Antibody variants against the PKD domain of mouse LRP11

The starting design is an antibody Fv that sits across the strands and adjoining loops of the PKD domain of mouse low-density lipoprotein receptor-related protein 11 (LRP11).

Target sequence: PVSKAGKDVVLHLPTDGVVLDGRESSDDHAIVLYEWTLQQGDPSSVDMKVPQPGTLRLSRLKEGAYIFQLTVTDSVGQRSSDNVSVTVLPRPYST

Starting design: VH: QVQLVQSGAEVKKPGASVKVSCKAFGYTFTEYLNHWVRQAPGQGLEWVGWINPYDAIINYAQKFQGRVTMTRDTSISTAYMELSRLRSDDTAVYYCARGDNTIIGMDIWGQGTMVTVSS VL: DIQMTQSPSSVSASVGDRVTIACRASESVERRLNWYQQRPGKAPQLLIYAASRLQSGVPSRFSGSGSGTDFTLTINSLQPEDFATYYCQQYLGQSTTFGGGTKLEIK

The two are predicted to dock like this:
């Protein structure tokens, strides 16, 4: 399989959510498992939900830098991983 | 509150089948894997398999391949495990558990269903 | 299948002690290892995921360490409620296996 976690994302507060889409991941055999894991960043500073296989909804993100990993597993047990970064910046105009 | 509630205890004869249900409350059923894990009296935990309620994709432990069927009904947020051709060493408590694909763990467990196989 | 071996199979300790439980995998599972606590008569509960991360609500006296094939669970300052059996679980790929368990008895 070939994992594709999507393009890196930059957000500015108060925007604190994004959906990461790994459904462009591919394989000669069907992908049976998608796993999203936080590789860098504070796990208590983000809510993570998987509304459907291959997607990751992030919400309530705090300012900071995060690296998420998508690992896919095919029907014969082969695995592949890809990383994506999400950077959350402070409000640029707030006083 | 987030919980999994399983069907009641079963007593079966060798050669029969059993179907255990697991109803999800307080969370979106299709967003998590549903695992089944059994525990024979006085023994450790043994993974039976999982189903993804979103699309019904399954993965069974090799030991149970051919004897176990996992299904779900998303309209009532319920998963099922059916084990056929029962034998006495299938006597165990059968748990369902929610599998979170972000922390990669079984974070919510049902109360367990005792299945006793005896002649 | 990846075999998981826990040691010791049982341990007796006093309140306030430090207890360490080991788990060894037959091949590398990277950091894809969880620890569960099962109190008598109850369903298991997730304690530690990704080898070292505490599940929400788990007391800080619990900690996990290791990667590859060798992992440990440590309980600092043992409390009476920690009387239970502890299981490790590997989840490399789509299949998973549990260790045989370590029964912790409190004196």
């Amino acid at each position: 399989p070939v994992s594709k976690a999507g393009k890196d994302v930059v957000l500015h507060l108060p925007t604190d959510g994004v959906v990461l889409d790994g459904r462009e991941s591919s394989d000669d055999h069907a992908i049976v498992l998608y796993e999203w894991t936080l590789q860098q960043g504070d796990p208590s500073s983000v809510d993570m939900k998987v509304p459907q296989p291959g997607t990751l909804r992030l919400s309530r993100l705090k300012e900071g830098a995060y690296i998420f990993q998508l690992t896919v597993t095919d029907s014969v047990g082969q695995r592949s991983s890809d990383n994506v970064s999400v950077t959350v910046l402070p409000r640029p105009y707030s006083t | 509150q987030v919980q999994l509630v399983q069907s009641g205890a079963e007593v079966k004869k060798p050669g029969a089948s059993v179907k255990v249900s697991c109803k999800a409350f307080g969370y979106t059923f299709t967003e998590y894997l549903n695992h089944w894990v059994r525990q024979a009296p006085g023994q450790g935990l043994e993974w039976v398999g999982w189903i993804n309620p979103y699309d019904a994709i399954i993965n069974y432990a090799q030991k149970f391949q051919g004897r176990v069927t996992m299904t779900r009904d998303t309209s009532i947020s319920t998963a099922y495990m059916e084990l056929s051709r029962l034998r006495s060493d299938d006597t165990a408590v059968y748990y369902c558990a929610r599998g979170d694909n972000t922390i990669i763990g079984m974070d919510i467990w049902g109360q367990g269903t005792m299945v006793t196989v005896s002649s | 299948d990846i075999q998981m071996t826990q040691s010791p199979s049982s341990v007796s300790a006093s309140v306030g002690d430090r207890v360490t439980i080991a788990c060894r995998a037959s091949e590398s599972v990277e950091r894809r290892l969880n620890w569960y606590q099962q109190r008598p008569g109850k369903a298991p509960q997730l304690l530690i995921y990704a080898a070292s991360r505490l599940q929400s609500g788990v007391p800080s006296r619990f900690s996990g360490s290791g990667s590859g094939t060798d992992f440990t669970l440590t309980i600092n300052s043992l409390q009476p409620e920690d009387f239970a059996t502890y299981y490790c679980q590997q989840y490399l790929g789509q299949s998973t296996t549990f260790g045989g368990g370590t029964k912790l008895e409190i004196k």

HC and LC mark the antibody's heavy and light chains, and numbering is sequential along each chain. All structures and outcomes here come from computation, not from experiment.

In CDR-H3, HC N101 forms a backbone hydrogen bond with target W36, HC T102 rests on target M48, and HC I104 lies against target E35 and T37. HC E31 and Y54 cover the target loop from V50 to P53, while HC W50 and I57 meet target L33 and V32, respectively. LC E30 forms a salt bridge with target R79, and LC R32 forms one with target E35 while hydrogen bonding to target T71. LC R53, L92 and Q94 reach target L38, R79 and T73 in turn. Each variant is made from and compared with the parent, the best design so far.

1. What does HC E31F/Y54F do? Computed binding stays about level, and the parent is kept. In CDR-H1, HC F31 retains the glutamate's contacts with target V50 and P51 and adds target K49 and R57. In CDR-H2, HC F54 lies on target Q52 and P53 as the tyrosine does. Elsewhere, HC W50 and I57 lose their packing and LC R32 loses its hydrogen bond, which may offset the added contact.

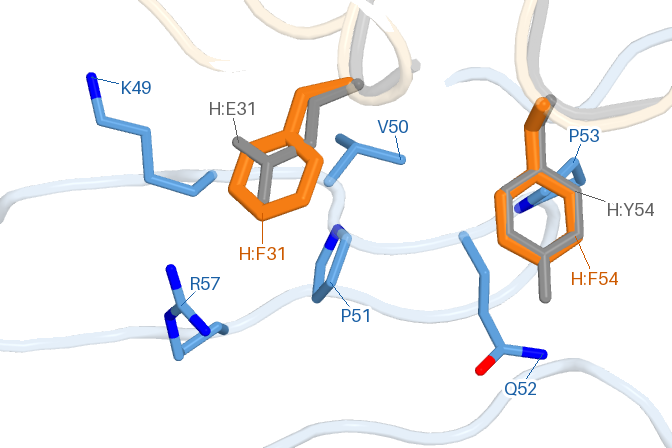
HC E31F/Y54F beside target K49 to P53 and R57, with old side chains in gray, new ones in orange and target residues in blue. Throughout, dashed lines are the polar contacts of just the one model drawn; the text counts only contacts that most of the models share.

2. How does HC Y32K fare in CDR-H1? The variant is expected to be a weaker binder. The tyrosine only grazes target K49, and the lysine finds no lasting contact, perhaps because like charges repel. LC R32 also loses its hydrogen bond to target T71, and LC Q94 moves from target T73 to D74 and G77.

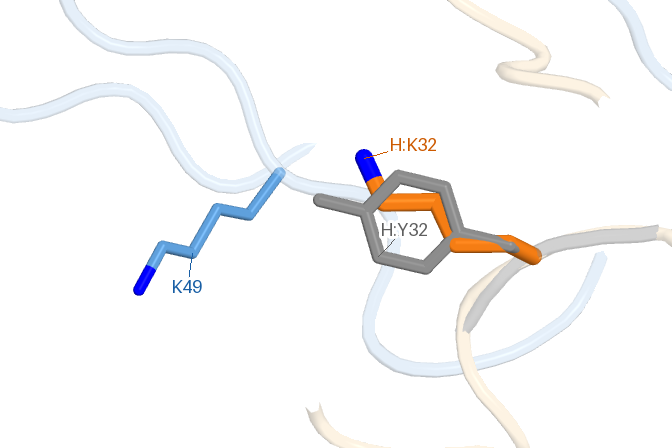
HC Y32K, shown with target K49.

3. What happens with HC N101F in CDR-H3? Computed binding goes up slightly, and this variant becomes the parent. The hydrogen bond to target W36 survives, since it runs from backbone to backbone. The ring adds packing against target L33 and V50, nonpolar side chains that probably suit phenylalanine better than asparagine.

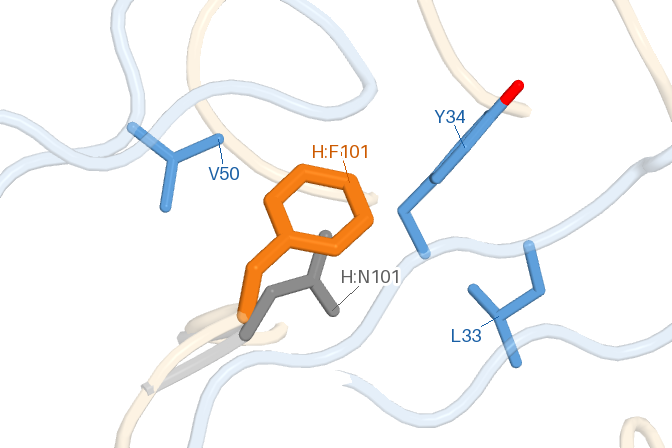
HC N101F among target L33, Y34 and V50.

4. What is the effect of HC I104R, in the same loop? The substitution is computed to be unfavorable. Isoleucine lies against target E35 and T37, whereas arginine leaves T37, leans on target L33 and E35, and forms a salt bridge with the latter. The new charge pair apparently does not repay the lost contact and the cost of drawing a charged group out of water.

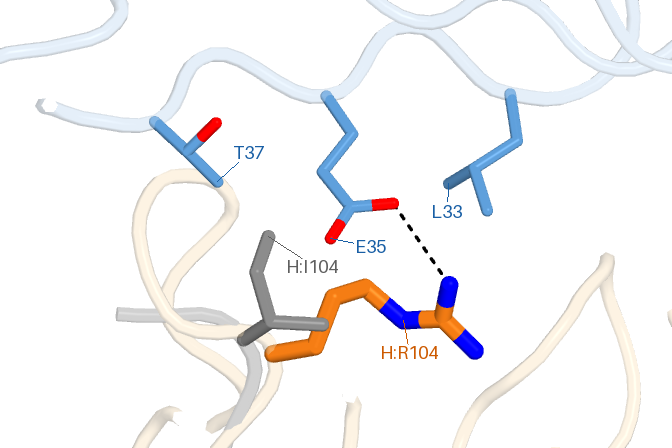
HC I104R with target L33, E35 and T37.

5. How does HC D55N/I104L compare? It is expected to be a slightly stronger binder, and both substitutions are carried forward. HC N55 removes a negative charge from CDR-H2 but, like the aspartate, only brushes target P53. HC L104 covers target E35 and T37 as isoleucine does. These unchanged contacts do not explain the gain, and neither substitution can be credited alone.

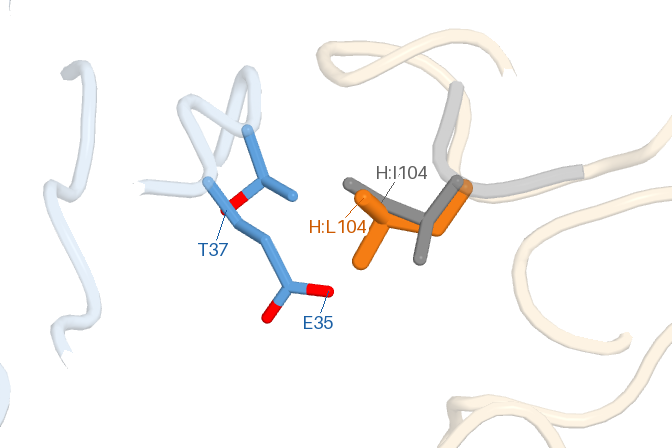
HC I104L beside target E35 and T37.

6. What follows from HC N52I in CDR-H2? Computed binding goes down. The asparagine makes glancing contact with target P53, and the isoleucine makes equally faint contact with target V32 and L33. Gains elsewhere, including a hydrogen bond from HC Y54 to target Q52, leave the decline unexplained. The small polar side chain may help shape its own loop.

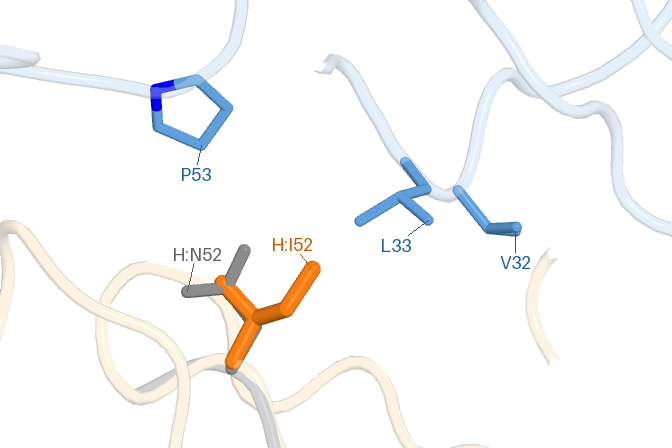
HC N52I with target V32, L33 and P53.

7. And HC Y54N, two positions along? This variant is expected to bind more weakly than the parent. Tyrosine spans target Q52 and P53, while the shorter asparagine reaches only the proline. HC W50 picks up contact with target L33, but that seems a poor exchange for a broad aromatic face against the target loop.

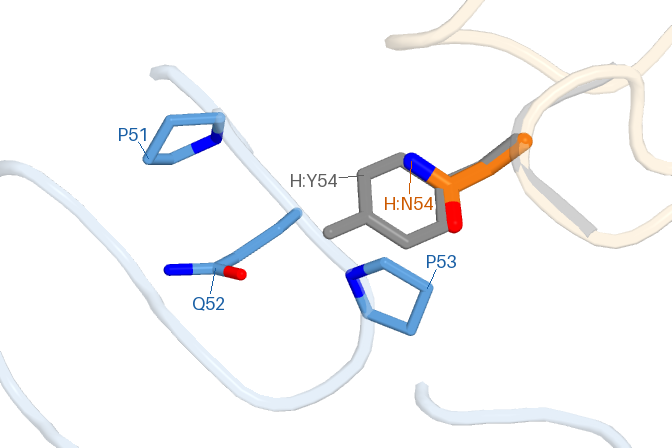
HC Y54N next to target P51, Q52 and P53.

8. Does LC R53I in CDR-L2 make a difference? It is computed to be roughly neutral and is not kept. The arginine's hydrogen bond to the backbone of target L38 disappears, and the isoleucine just skims target P43. LC L92 gains a backbone hydrogen bond to target R79, so the lost bond may be either compensated or worth little.

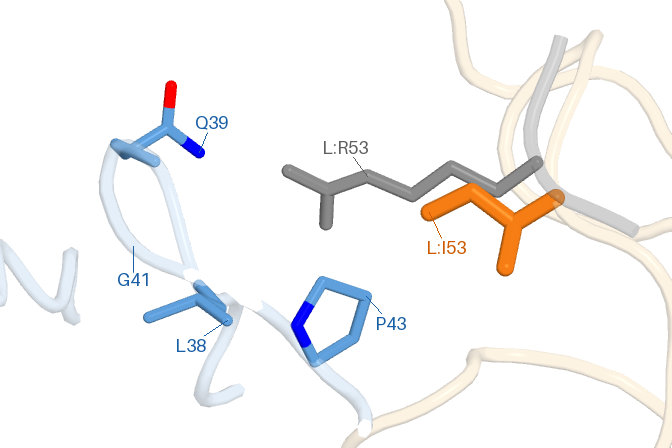
LC R53I with target L38, Q39, G41 and P43.

9. What does LC L92Y do in CDR-L3? Computed binding goes down sharply. Tyrosine rests on target R79 as leucine does, and adds a backbone hydrogen bond to it. However, HC F101 loses its backbone bond to target W36, and LC Q94 comes off target T73. The larger side chain may shift how the whole antibody sits, at a cost that extra packing by LC R32 does not cover.

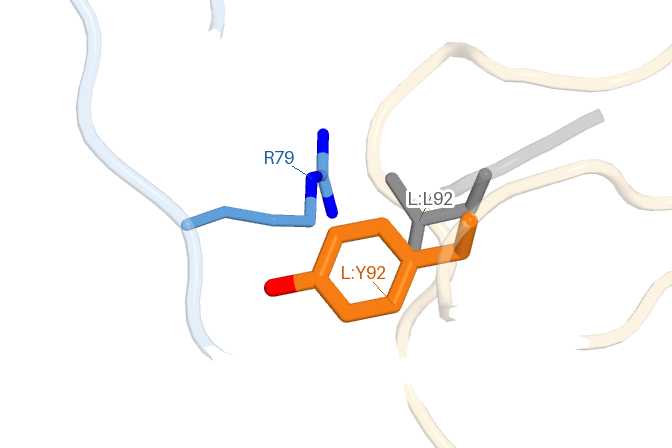
LC L92Y beside target R79.

10. What about LC E30Q/L92W? The pair is computed to be unfavorable. In CDR-L1, neutral LC Q30 gives up the salt bridge to target R79 and finds no other stable partner. LC W92 stays against that arginine and adds a backbone hydrogen bond, but LC Q94 leaves target T73 and HC E31 leaves target V50. The lost charge, the added bulk or both could be responsible.

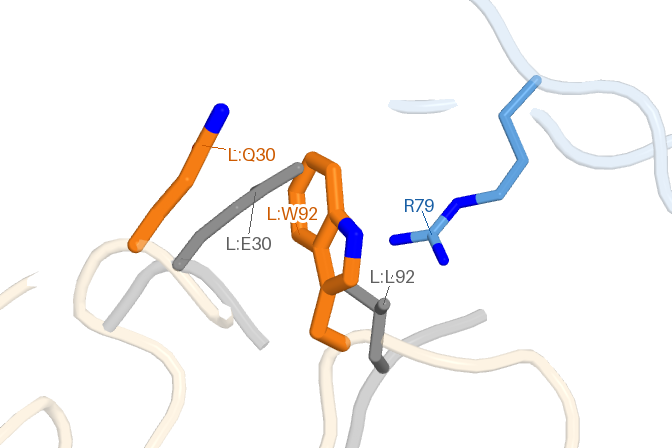
LC E30Q/L92W, shown with target R79.

11. How does the interface take LC Q94N in CDR-L3? The variant is expected to be a much weaker binder. Asparagine keeps the glutamine's contact with target T73, adds target V32 and hydrogen bonds to the backbone of target D74. HC L33 and W50 gain packing too, while LC R53 loses its bond to target L38. The shorter side chain may draw the antibody into a different seating, but the contacts do not account for so large a drop.

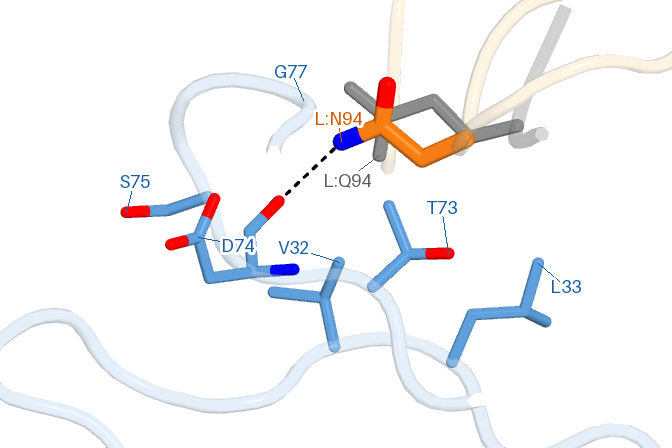
LC Q94N with target V32, L33, T73, D74, S75 and G77.

12. What comes of HC G99R in CDR-H3? Computed binding goes down. Glycine has no persistent contact with the target, whereas arginine forms a salt bridge with target E35. Meanwhile HC F101 loses its packing on target L33, although HC W50 gains contact there. A long side chain in place of glycine may crowd the loop or restrict its backbone, and again an added arginine at target E35 brings no net benefit.

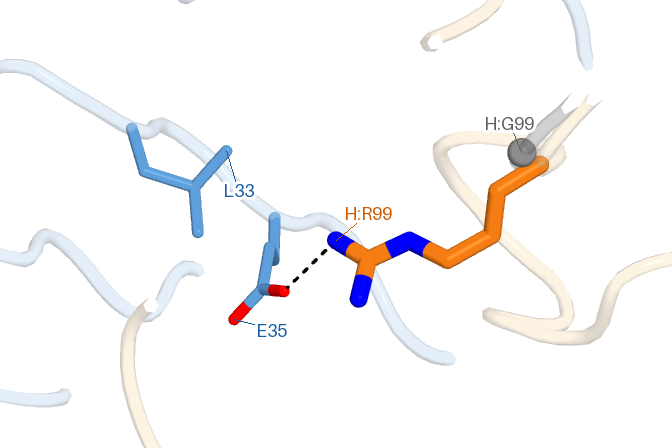
HC G99R near target L33 and E35.

13. What does HC Y54F do on its own? It is computed to be slightly unfavorable. The ring still lies on target Q52 and P53, and some packing is gained elsewhere, so the contacts offer no clear cause. The tyrosine hydrogen bonds to target Q52 in some other variants, which suggests a modest role for its hydroxyl. The loss is smaller than with asparagine, consistent with the ring itself being useful.

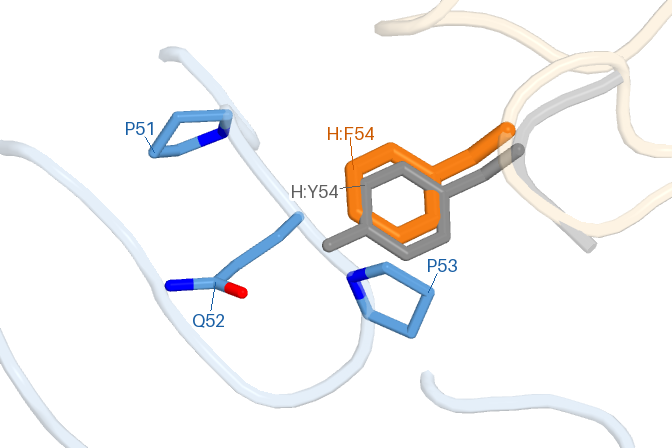
HC Y54F beside target P51, Q52 and P53.

14. How does LC E30F/Q94K fare? Computed binding goes down steeply, and the complex cannot be modelled reliably. In the parent, LC E30 pairs with target R79 and LC Q94 rests on target T73. Removing an acid and adding a lysine makes this region more positive, which could be unwelcome near the target arginine. With the placement so uncertain, the new contacts are unknown, and neither substitution can be singled out.

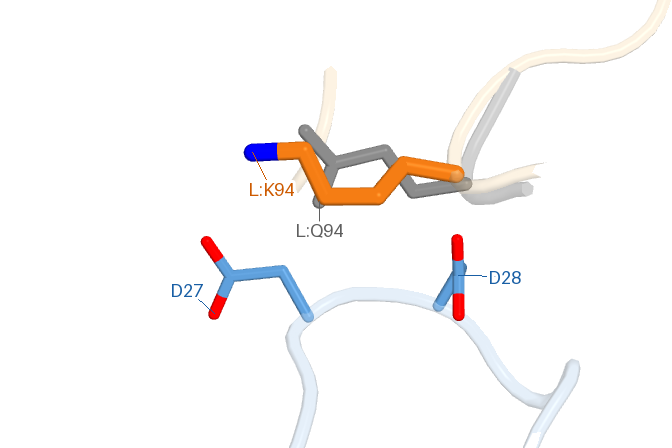
LC Q94K with target D27 and D28, the old binder superimposed on the new pose.

15. What is the result of HC P53L/LC R53Q? Computed binding is essentially unchanged, so the parent stays. At HC position 53 in CDR-H2, neither proline nor leucine holds a contact with the target. LC Q53 gives up the hydrogen bond to target L38 and only brushes target P43. Together with LC R53I, this suggests that the bond is dispensable, though small packing gains by HC W50 and LC R32 may help.

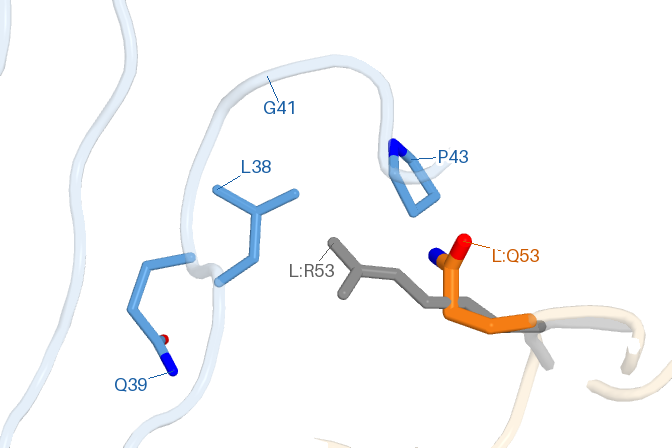
LC R53Q near target L38, Q39, G41 and P43.

16. What happens with LC Y91S in CDR-L3? The variant is expected to be a stronger binder and becomes the parent. Tyrosine and serine both make only marginal contact with target E35, and the one gain is HC W50 settling on target L33. That contact also appears in unfavorable variants, so it is an unlikely explanation by itself. Removing a bulky ring may give the neighboring loops room to settle.

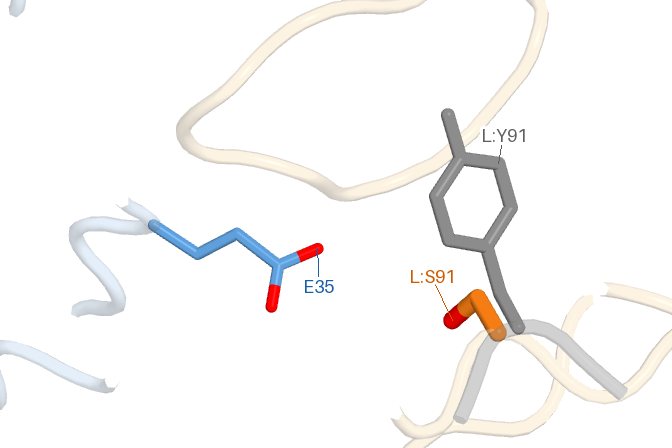
LC Y91S, shown with target E35.

17. What does HC L104P do in CDR-H3? The substitution is computed to be favorable and is kept. Proline lies against target E35 and T37 just as leucine does, so the gain involves no new partner. Because its ring restricts the backbone, proline may hold the loop in a shape that fits this strand while still offering a compact nonpolar surface.

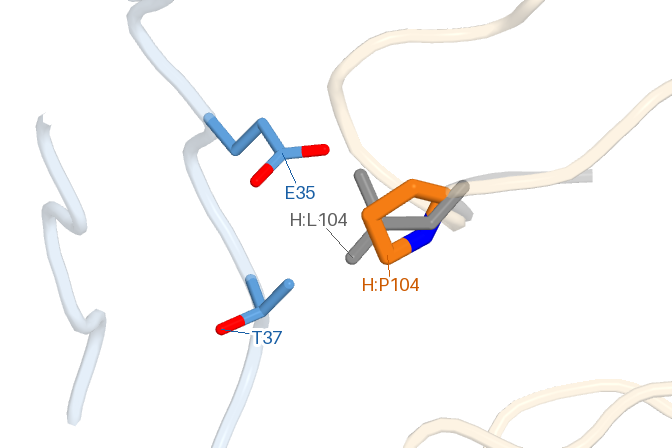
HC L104P beside target E35 and T37.

The best design overall is variant 17, which carries HC D55N/N101F/I104P and LC Y91S relative to the start. It is expected to be a far stronger binder than the starting design, and its interface is modelled with confidence.

Final design: VH: QVQLVQSGAEVKKPGASVKVSCKAFGYTFTEYLNHWVRQAPGQGLEWVGWINPYNAIINYAQKFQGRVTMTRDTSISTAYMELSRLRSDDTAVYYCARGDFTIPGMDIWGQGTMVTVSS VL: DIQMTQSPSSVSASVGDRVTIACRASESVERRLNWYQQRPGKAPQLLIYAASRLQSGVPSRFSGSGSGTDFTLTINSLQPEDFATYYCQQSLGQSTTFGGGTKLEIK

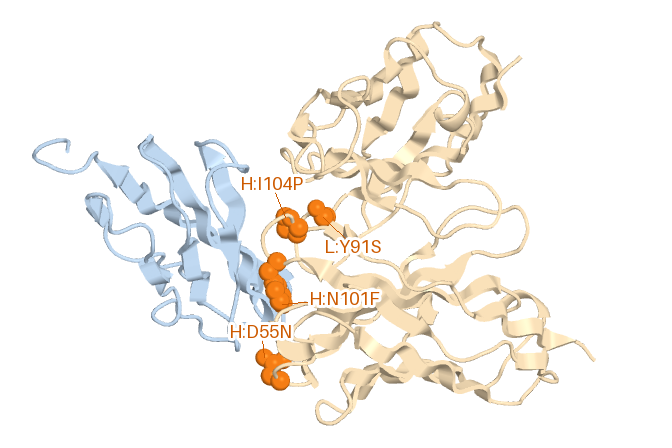
The whole final complex, with the target in pale blue, the binder in pale orange and the side chains that differ from the start as orange spheres.

For this target, the predictions favor a CDR-H3 that fits closely against the strands. HC F101 combines a backbone bond to target W36 with aromatic packing on target L33 and V50, and HC T102 rests on target W36 and M48. Over target E35 and T37, HC position 104 does best with a compact nonpolar residue, proline above the others tried. Nearby, the predictions prefer tyrosine at HC 54 against target Q52 and P53, and favor keeping HC Y32, N52 and G99 despite their scant direct contact.

On the light chain, they favor a small residue at position 91, leucine at 92 against target R79, and glutamine at 94 against target T73. LC R32 supplies the salt bridge to target E35, though no variant tests it. LC position 53 appears tolerant. The value of LC E30 is unresolved, since it is never changed alone and its salt bridge is not among the final contacts.

The predictions argue against adding CDR-H3 arginines that pair with target E35, placing large aromatics at LC 92, or shortening LC Q94. Several variants gain a salt bridge or hydrogen bond and still lose computed binding, so each new contact needs weighing against what it disturbs elsewhere.